# Learning an interface on TcpC, one mutant at a time

## The starting design

The target is the conjugative transposon protein TcpC from Actinomyces, possibly just one domain of it. The binder is a 63-residue minibinder.

Target sequence: MCGLAAGDQQVPVQAPVGDITTIAPGVGVPVVDGAGPGIRTGISRCFAHSPTGAVVASANWMKWFSSQQRLPEVITTLMAEGEDRDRLARQVDDGWDGSTTSPVGIKGFKVDVRSSDEVVVTLAVRTGRSSDEGLVSWPVLLRWENGDWKVVAPASNAWGQEPVASVAAGGFTEWNI

Starting binder sequence: RSLEEKIRSFFEFAAMQFGPPFLAFEAMVSDGVPREEARDYLRSFLEDMYRFFEKFLERLEKQ

Predicted complex (target, then binder):
């Protein structure tokens, strides 16, 4: 209940205009006026109930998750409730040693609106291991739950990630964050 | 949870951790990135995996 208006319901065809807010050394999340995050203390959260809100939410989750910043809190705060989230939480509990990593770089997005409460935002990402690194397509399913966009964990780690040749070849809207 | 279940869960986390870098490597190969650059990427990736599993072994020894 963070008070953001739902706003424009059109699917974004250009990168959202906004700023980057540092959440940890070398780790930043996008902040888009009107779309979120409306709460920036702790795990950034509270996004507009809109396709643009979902895009910004997916990118916030990606930066928190891929940098391993406070992973258990990221999972409970930003991910949809259910057995698949609980399984992911157990994987983190057993496998994560508390260390952080450099976040993936986002290079683009594309949006599939399934309903007002369910959107797939596919992000084109680079892991940052090499300047010549190829791109990975990472579909992020979001569901509107408990007044915010929540990322849905896949069954059995089936994230649907695929290699992709370029932002253009993958049909992405360019967004460099 | 049993030790077996914890080990299985750890390997599932490792798969999640290292999946994206492996796919990025696959994309480099598909794009025709020079063989030496692809090899250096793979070497770096394998070194990270080795350190990751070594840390896991250390944690098991302390339990």
């Amino acid at each position: 209940m963070c008070g953001l208006a739902a706003g424009d319901q059109q699917v974004p065809v250009q990168a959202p205009v906004g700023d980057i807010t540092t959440i940890a050394p070398g780790v930043g999340v996008p902040v888009v006026d009107g779309a979120g995050p409306g709460i920036r203390t702790g795990i950034s959260r509270c996004f507009a109930h809109s396709p643009t809100g979902a895009v910004v939410a997916s990118a916030n989750w990606m930066k928190w998750f891929s940098s391993q910043q406070r992973l258990p809190e990221v999972i409970t705060t930003l991910m949809a409730e259910g057995e698949d989230r609980d399984r992911l939480a157990r994987q983190v509990d057993d496998g994560w040693d508390g260390s952080t990593t450099s976040p993936v770089g986002i290079k683009g997005f594309k949006v599939d609106v399934r309903s007002s409460d369910e959107v797939v935002v596919t992000l084109a990402v680079r892991t940052g291991r090499s300047s010549d690194e190829g791109l990975v397509s990472w579909p992020v399913l979001l569901r509107w739950e408990n007044g915010d966009w929540k990322v849905v964990a896949p069954a059995s780690n089936a994230w649907g990630q695929e290699p992709v040749a370029s932002v253009a070849a993958g049909g992405f809207t360019e967004w460099n964050i | 949870r049993s030790l077996e279940e914890k080990i299985r869960s750890f390997f599932e986390f490792a798969a999640m951790q290292f999946g994206p870098p492996f796919l990025a490597f696959e994309a480099m190969v598909s794009d025709g990135v020079p063989r030496e650059e692809a090899r250096d990427y793979l070497r770096s990736f394998l070194e990270d995996m080795y350190r990751f599993f070594e840390k896991f072994l250390e944690r098991l020894e302390k339990q």

Structures and outcomes alike are computed: each answer is a predicted change in binding, not a measured one.

The binder is two helices joined by a short loop. At its start, the binder's R1 forms salt bridges with the target's D93 and D94, although the target's R90 is also close. Along helix 1, S9 hydrogen-bonds to D94 and to the backbone of R90 and Q91. F13 lies against the target's L71, Q91, V92, G95 and W96, M16 meets F65 and L88, and L23 meets V136 and Q161. Helix 2 adds Y41, near the target's T127, R129, S130 and E133, and K55, which pairs with D97.

A mutation such as R1Y replaces the binder's R at position 1 with Y. Each mutant is compared with the working design, the best one so far.

## The charged start, the greasy face and helix 2

Consider R1Y/L23M/Y41Q. Does it raise, lower or preserve predicted binding to the target?

Result: Lowers it, by a large margin, in the model. The starting design stays the working design. The prediction settles on no clear placement for this mutant, so there are no new contacts to compare. One plausible factor is that R1Y removes a positive charge facing the target's D93 and D94, but three mutations arrive together and none can be singled out.

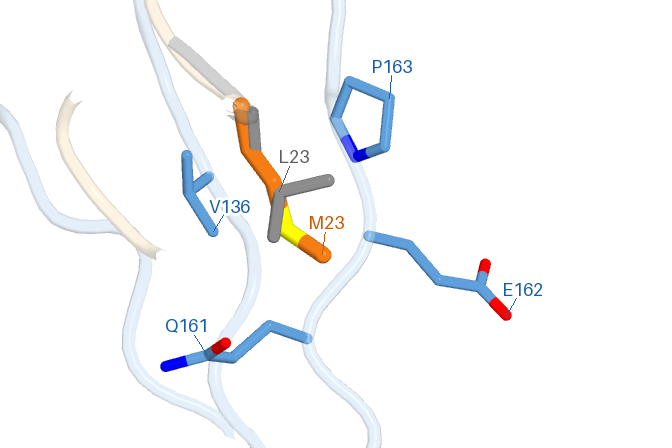
Close-up of L23M near the target's V136, Q161, E162 and P163, with the old side chain gray, the new one orange and target residues blue. Here and below, any dashes link polar atoms that lie close in one sampled model; a bond that most other predictions lack is treated as absent in the text.

Suppose we introduce F13E into the working design. What happens to predicted binding?

Result: Predicted binding decreases greatly, and the working design is unchanged. F13 is the ring that rests on the target's L71, V92 and W96, among others. Here the mutation acts alone, so the loss belongs to it. The likely reason is that a charged glutamate is a poor replacement for a greasy ring on a largely nonpolar patch. Again, the mutant has no reliable modelled pose.

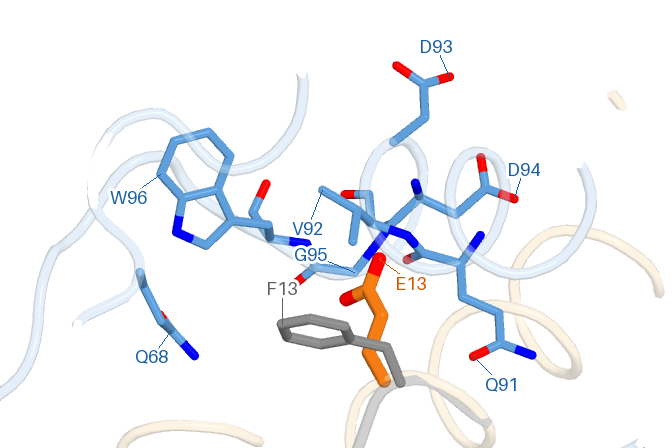
Close-up of F13E, laid onto the earlier design's pose, with the target's Q91, V92, G95 and W96 among the residues drawn.

Does L23Q/E37L/F45N leave the binder binding the target better or worse than the working design?

Result: Much worse, by prediction, so nothing carries forward. In the working design, L23 touches the target's V136 and Q161, E37 sits near the like-charged D132, and F45 rests on R129. L23Q puts a polar group where a greasy one met V136, which may hurt. The mutant's own contacts can't be read with confidence, and the three effects can't be separated.

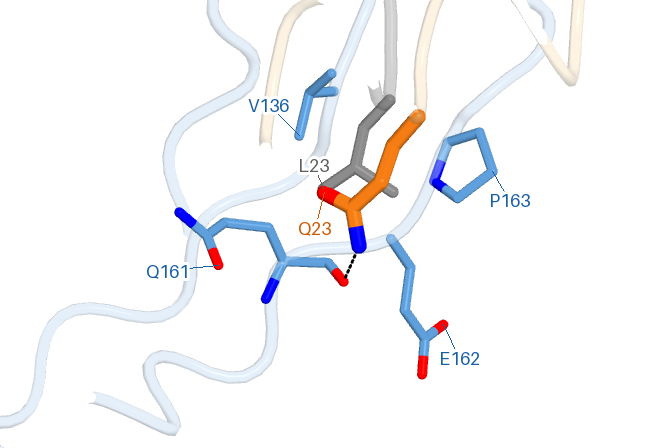
Close-up of L23Q near the target's V136, Q161, E162 and P163.

## The far end of helix 1

Does D31N raise, lower or preserve predicted binding to the target?

Result: Raises it, by a large predicted margin. D31N is carried forward into the working design. Before, D31 only rests against the target's A165. Afterwards, N31's side chain hydrogen-bonds to the backbone of both E133 and A165, and it also packs against E133. Nearby, M28 gains a backbone-to-backbone hydrogen bond with E133. A likely reason is that asparagine keeps the polarity of aspartate but drops its negative charge, which suits a spot beside an acidic residue.

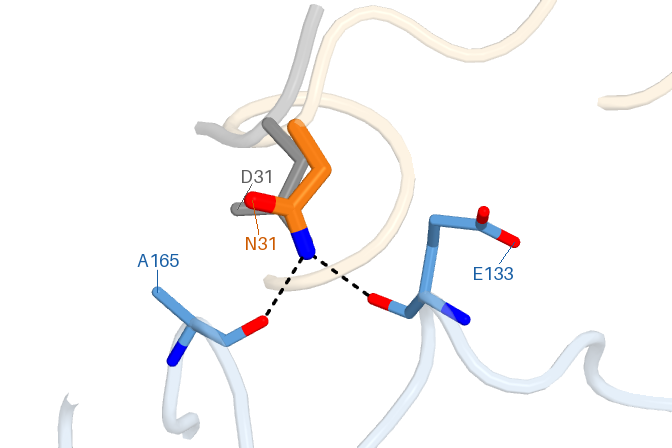
Close-up of D31N with the target's E133 and A165.

## Along the face of helix 1

With R1Y/M16F/Q17S, is predicted binding of the binder to the target lower or higher?

Result: Much lower, in the model, and the working design stays as it was. Y1 keeps a hydrogen bond to the target's D94 but loses the salt bridge. F16 still touches F65 and W159, trading L88 for W138, while S17 loses Q17's hydrogen bond to Q68. S9 also loses its bonds to the backbone of R90 and Q91. The missing charge at position 1 may contribute, but this mutant doesn't isolate it.

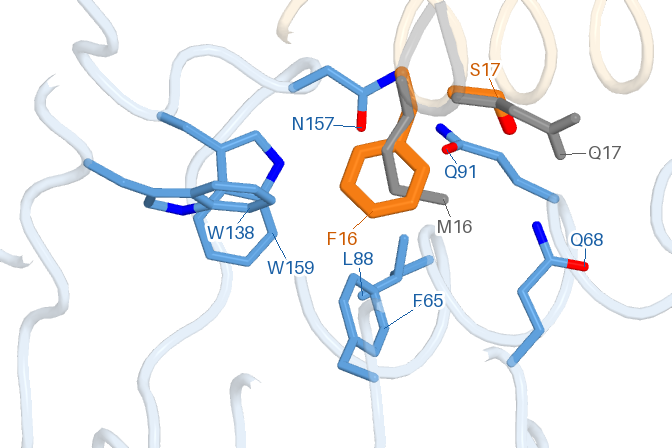
Close-up of M16F and Q17S, with the target's F65, Q68, L88, W138 and W159 among the residues drawn.

Consider S9G/F10L/F13L. Does it raise, lower or preserve predicted binding?

Result: Lowers it, and the predicted drop is large; the working design holds. G9 has no side chain to hydrogen-bond with the target's D94 or with the backbone of R90 and Q91. L10 makes only slight contact with G95. L13 keeps G95 and W96 but loses Q91 and V92. The simplest inference is that less side chain means less contact, though the share owed to each mutation is unknown.

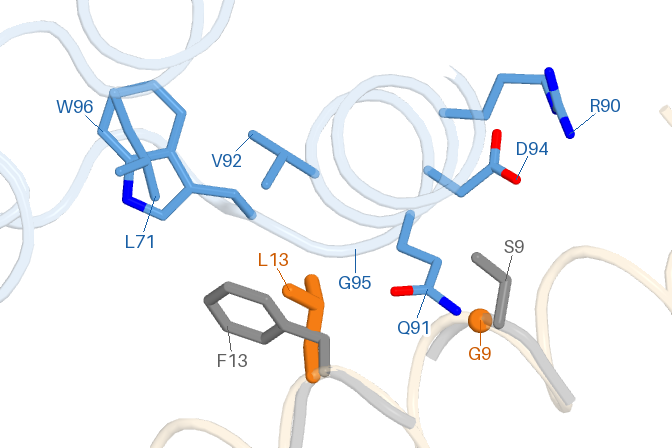
Close-up of S9G and F13L, with the target's R90, Q91, V92, D94 and W96 among the residues drawn.

Introduce G19Q into the working design. What happens to predicted binding?

Result: Predicted binding stays put, and the working design is kept. G19 has no steady contact with the target, whereas Q19 hydrogen-bonds to the target's Q161. That new bond brings no clear predicted gain, perhaps because it forms at the cost of bonds to water.

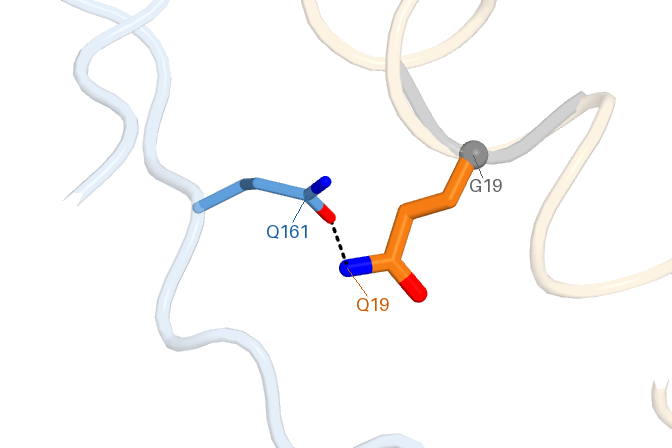
Close-up of G19Q with the target's Q161.

## Polar contacts at both ends and on helix 2

Does S9Q/N31I/E37T leave the binder binding the target better or worse than the working design?

Result: Much worse, as predicted, so the working design remains. No trustworthy pose emerges. What is at stake is clear from the working design: S9 bonds to D94 and to the backbone of R90 and Q91, N31 to the backbone of E133 and A165, and E37 to S131. Isoleucine can't replace N31's side-chain hydrogen bonds, a plausible part of the loss, but the mutations are not tested separately here.

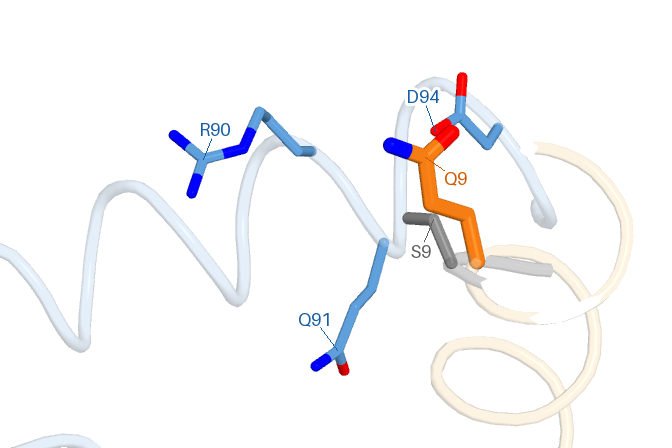
Close-up of S9Q, laid onto the earlier design's pose, with the target's R90, Q91 and D94.

Does E12D/Y41E/F52D raise, lower or preserve predicted binding to the target?

Result: Lowers it greatly, by prediction, and the working design stands. D12 keeps its backbone hydrogen bond to the target's N157 but loses the side-chain bond to Q91. E41 makes only light contact where Y41 packed against R129 and S130. D52 now sits near D97, and two negative charges repel, which may add to the loss. The combination hides how much each change matters.

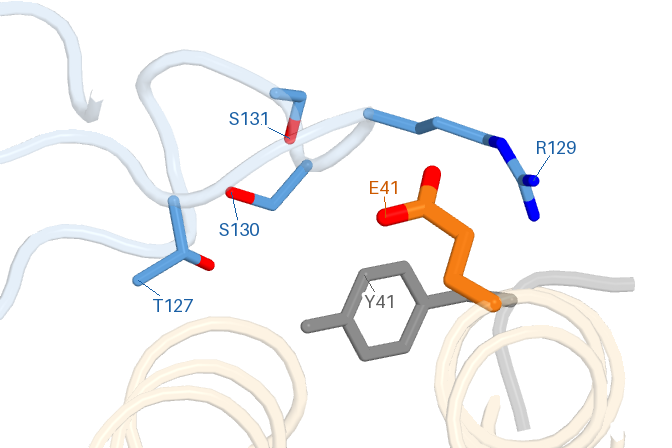
Close-up of Y41E with the target's T127, R129, S130 and S131.

With S9N/Q17I/E26R, is predicted binding to the target lower or higher?

Result: Higher, a plain predicted gain, and all three mutations join the working design. N9 keeps the hydrogen bond to the target's D94 and packs against R90, Q91 and D94, though it gives up S9's bonds to the backbone of R90 and Q91. I17 loses the bond to Q68 and only grazes it. R26 rests on P163, as E26 did. The larger side chain at position 9 may help through its wider contact, but the contacts don't show which mutation earns the gain.

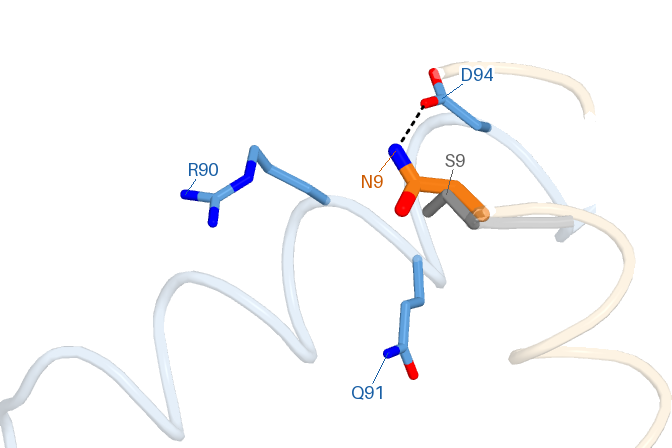
Close-up of S9N with the target's R90, Q91 and D94.

## Helix 2, then back to helix 1

Consider Y41F/F45V/F52R. Does it raise, lower or preserve predicted binding?

Result: Preserves it, more or less, in the model; the working design is retained. F41 still packs against the target's S130, and position 45 has no steady contact before or after. R52 gains a salt bridge with D97 and hydrogen bonds to Q68 and S99, while E37 loses its bond to S131. Gains and losses may offset each other.

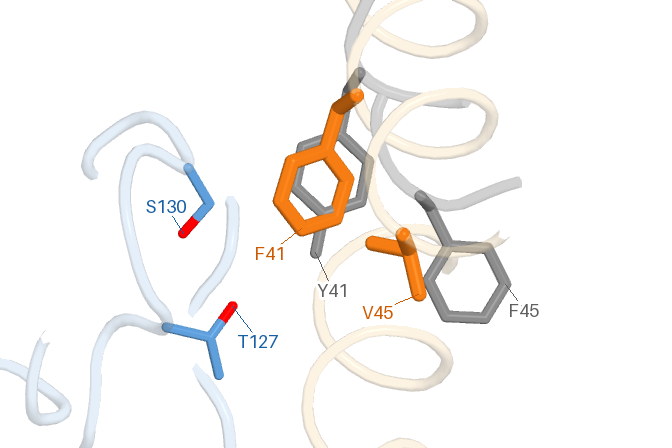
Close-up of Y41F and F45V with the target's T127 and S130.

Introduce R1Y/E12R/A27V. What happens to predicted binding?

Result: Predicted binding decreases sharply, and the working design is untouched. The mutant's pose is too uncertain to read. In the working design, R1 pairs with the target's D93 and D94, E12 bonds to N157, and A27 packs against G134 and P163. Losing R1's charge opposite two acids is again a candidate cause, not an isolated one.

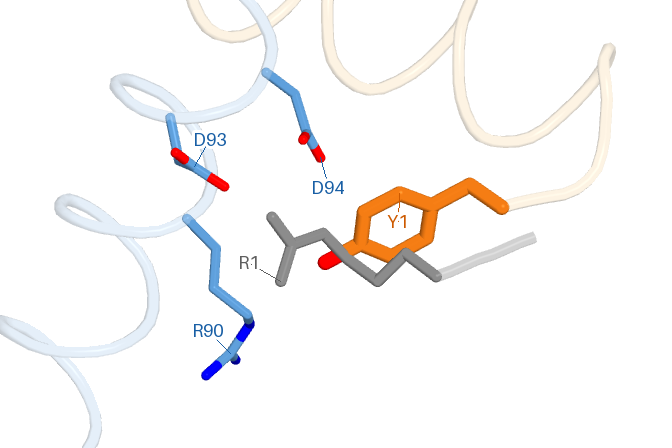
Close-up of R1Y, laid onto the earlier design's pose, with the target's R90, D93 and D94.

Does G19Q, now made in the updated working design, leave the binder binding better or worse?

Result: Neither; predicted binding looks about equal, and the working design stays. Q19 again gains a hydrogen bond to the target's Q161. The neutral outcome therefore holds in both backgrounds, which suggests that this exposed polar contact adds little.

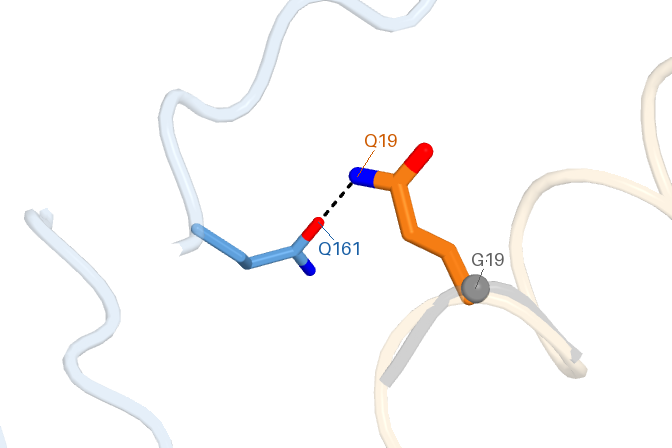
Close-up of G19Q in the updated design with the target's Q161.

Does E12N/P21D/S30Q raise, lower or preserve predicted binding to the target?

Result: Preserves it, approximately, by prediction, with no change to the working design. N12 loses the side-chain hydrogen bond to the target's N157 but keeps the backbone one and its packing on Q91. D21 gains a salt bridge with R129, as opposite charges can. Q30 only brushes P163. The lost and gained contacts may balance.

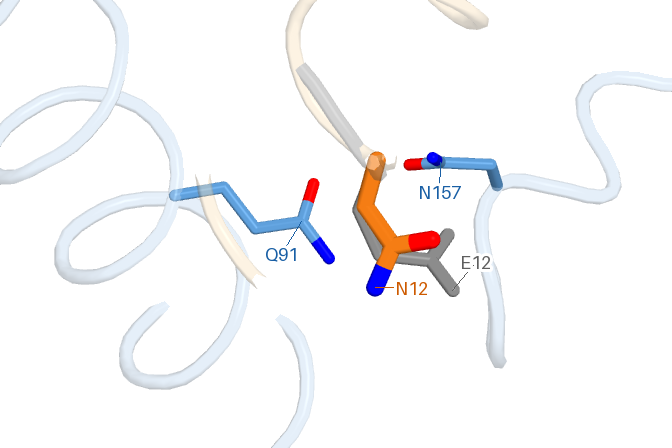
Close-up of E12N with the target's Q91 and N157.

With I17T, is predicted binding to the target lower or higher?

Result: Neither; it is essentially the same in the model, and the working design is kept. Both I17 and T17 barely reach the target's Q68, so a change of size and polarity here probably has little to act on.

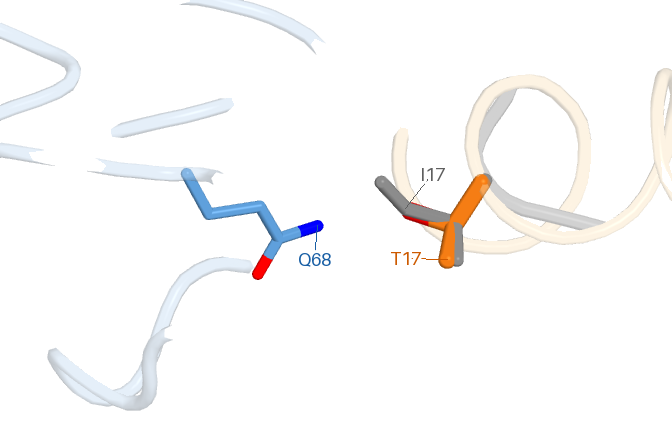
Close-up of I17T with the target's Q68.

Consider Y41F alone. Does it raise, lower or preserve predicted binding?

Result: Preserves it, as far as the prediction can tell, and the working design remains. Y41 packs against the target's S130, while F41 packs against R129. The mutation removes only a hydroxyl, and the ring that makes the contact survives.

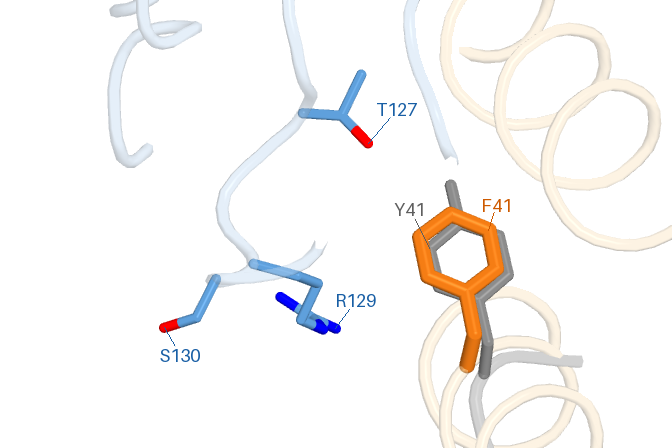
Close-up of Y41F with the target's T127, R129 and S130.

Introduce F52R alone. What happens to predicted binding?

Result: Predicted binding stays about level, so the working design holds. F52 barely meets the target's G95, whereas R52 forms a salt bridge with D97 and hydrogen bonds to Q68 and S99. E37 loses its bond to S131, which may offset part of the gain.

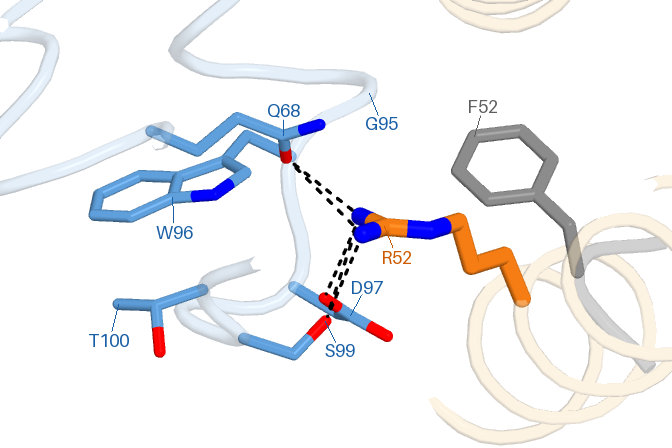
Close-up of F52R, with the target's Q68, G95, D97 and S99 among the residues drawn.

Does I17L/A24V/K55Y leave the binder binding the target better or worse than the working design?

Result: Much worse, by prediction, and the working design is unchanged. V24 spreads light contact over the target's T127, G134 and V136, and A27 and M28 lose contacts nearby. Y55 packs against D97 but can't keep K55's salt bridge. The bulkier residue at 24 and the lost charge at 55 are both plausible causes, and they remain entangled.

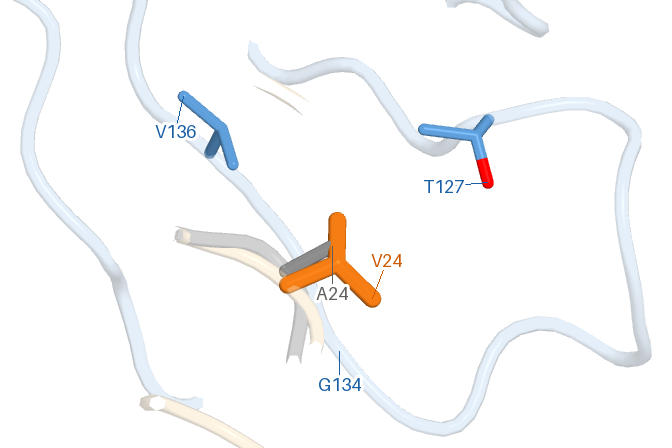
Close-up of A24V with the target's T127, G134 and V136.

## The best design

The overall best is the mutant that added S9N/Q17I/E26R to D31N. Its predicted binding is far better than the starting design's.

Final binder sequence: RSLEEKIRNFFEFAAMIFGPPFLAFRAMVSNGVPREEARDYLRSFLEDMYRFFEKFLERLEKQ

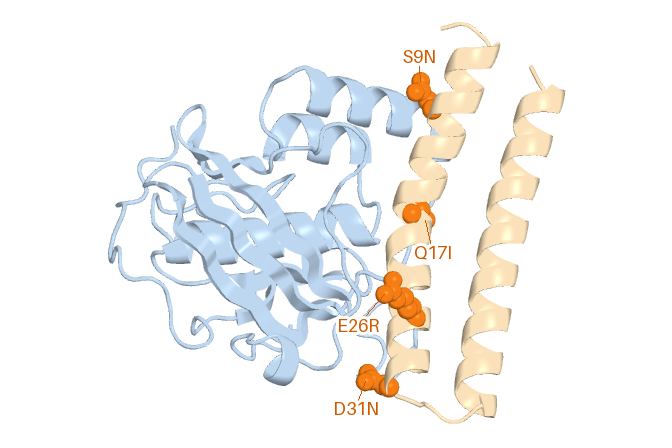
The whole final complex, target pale blue and binder pale orange, with side chains that differ from the start shown as orange spheres.

## What this target wants from a binder

The predictions favor a greasy ring at position 13, against the target's V92, G95 and W96; a negative charge there is the clearest thing to avoid. They also favor a neutral, hydrogen-bonding asparagine at 31, beside E133 and A165.

Other lessons are more tentative, because the mutations came in groups. A positive charge at position 1 suits D93 and D94, and one at 55 suits D97. Asparagine at 9 works within the best combination. A greasy side chain at 23 fits V136, and a small one at 24 fits beside G134. An acid at 52, near D97, looks unwise.

Some positions are forgiving. Position 19 accepts glycine or glutamine, 17 accepts isoleucine or threonine, 41 accepts tyrosine or phenylalanine, and 52 accepts phenylalanine or arginine. An added hydrogen bond or salt bridge is no guarantee of stronger predicted binding; what it replaces or disturbs matters too.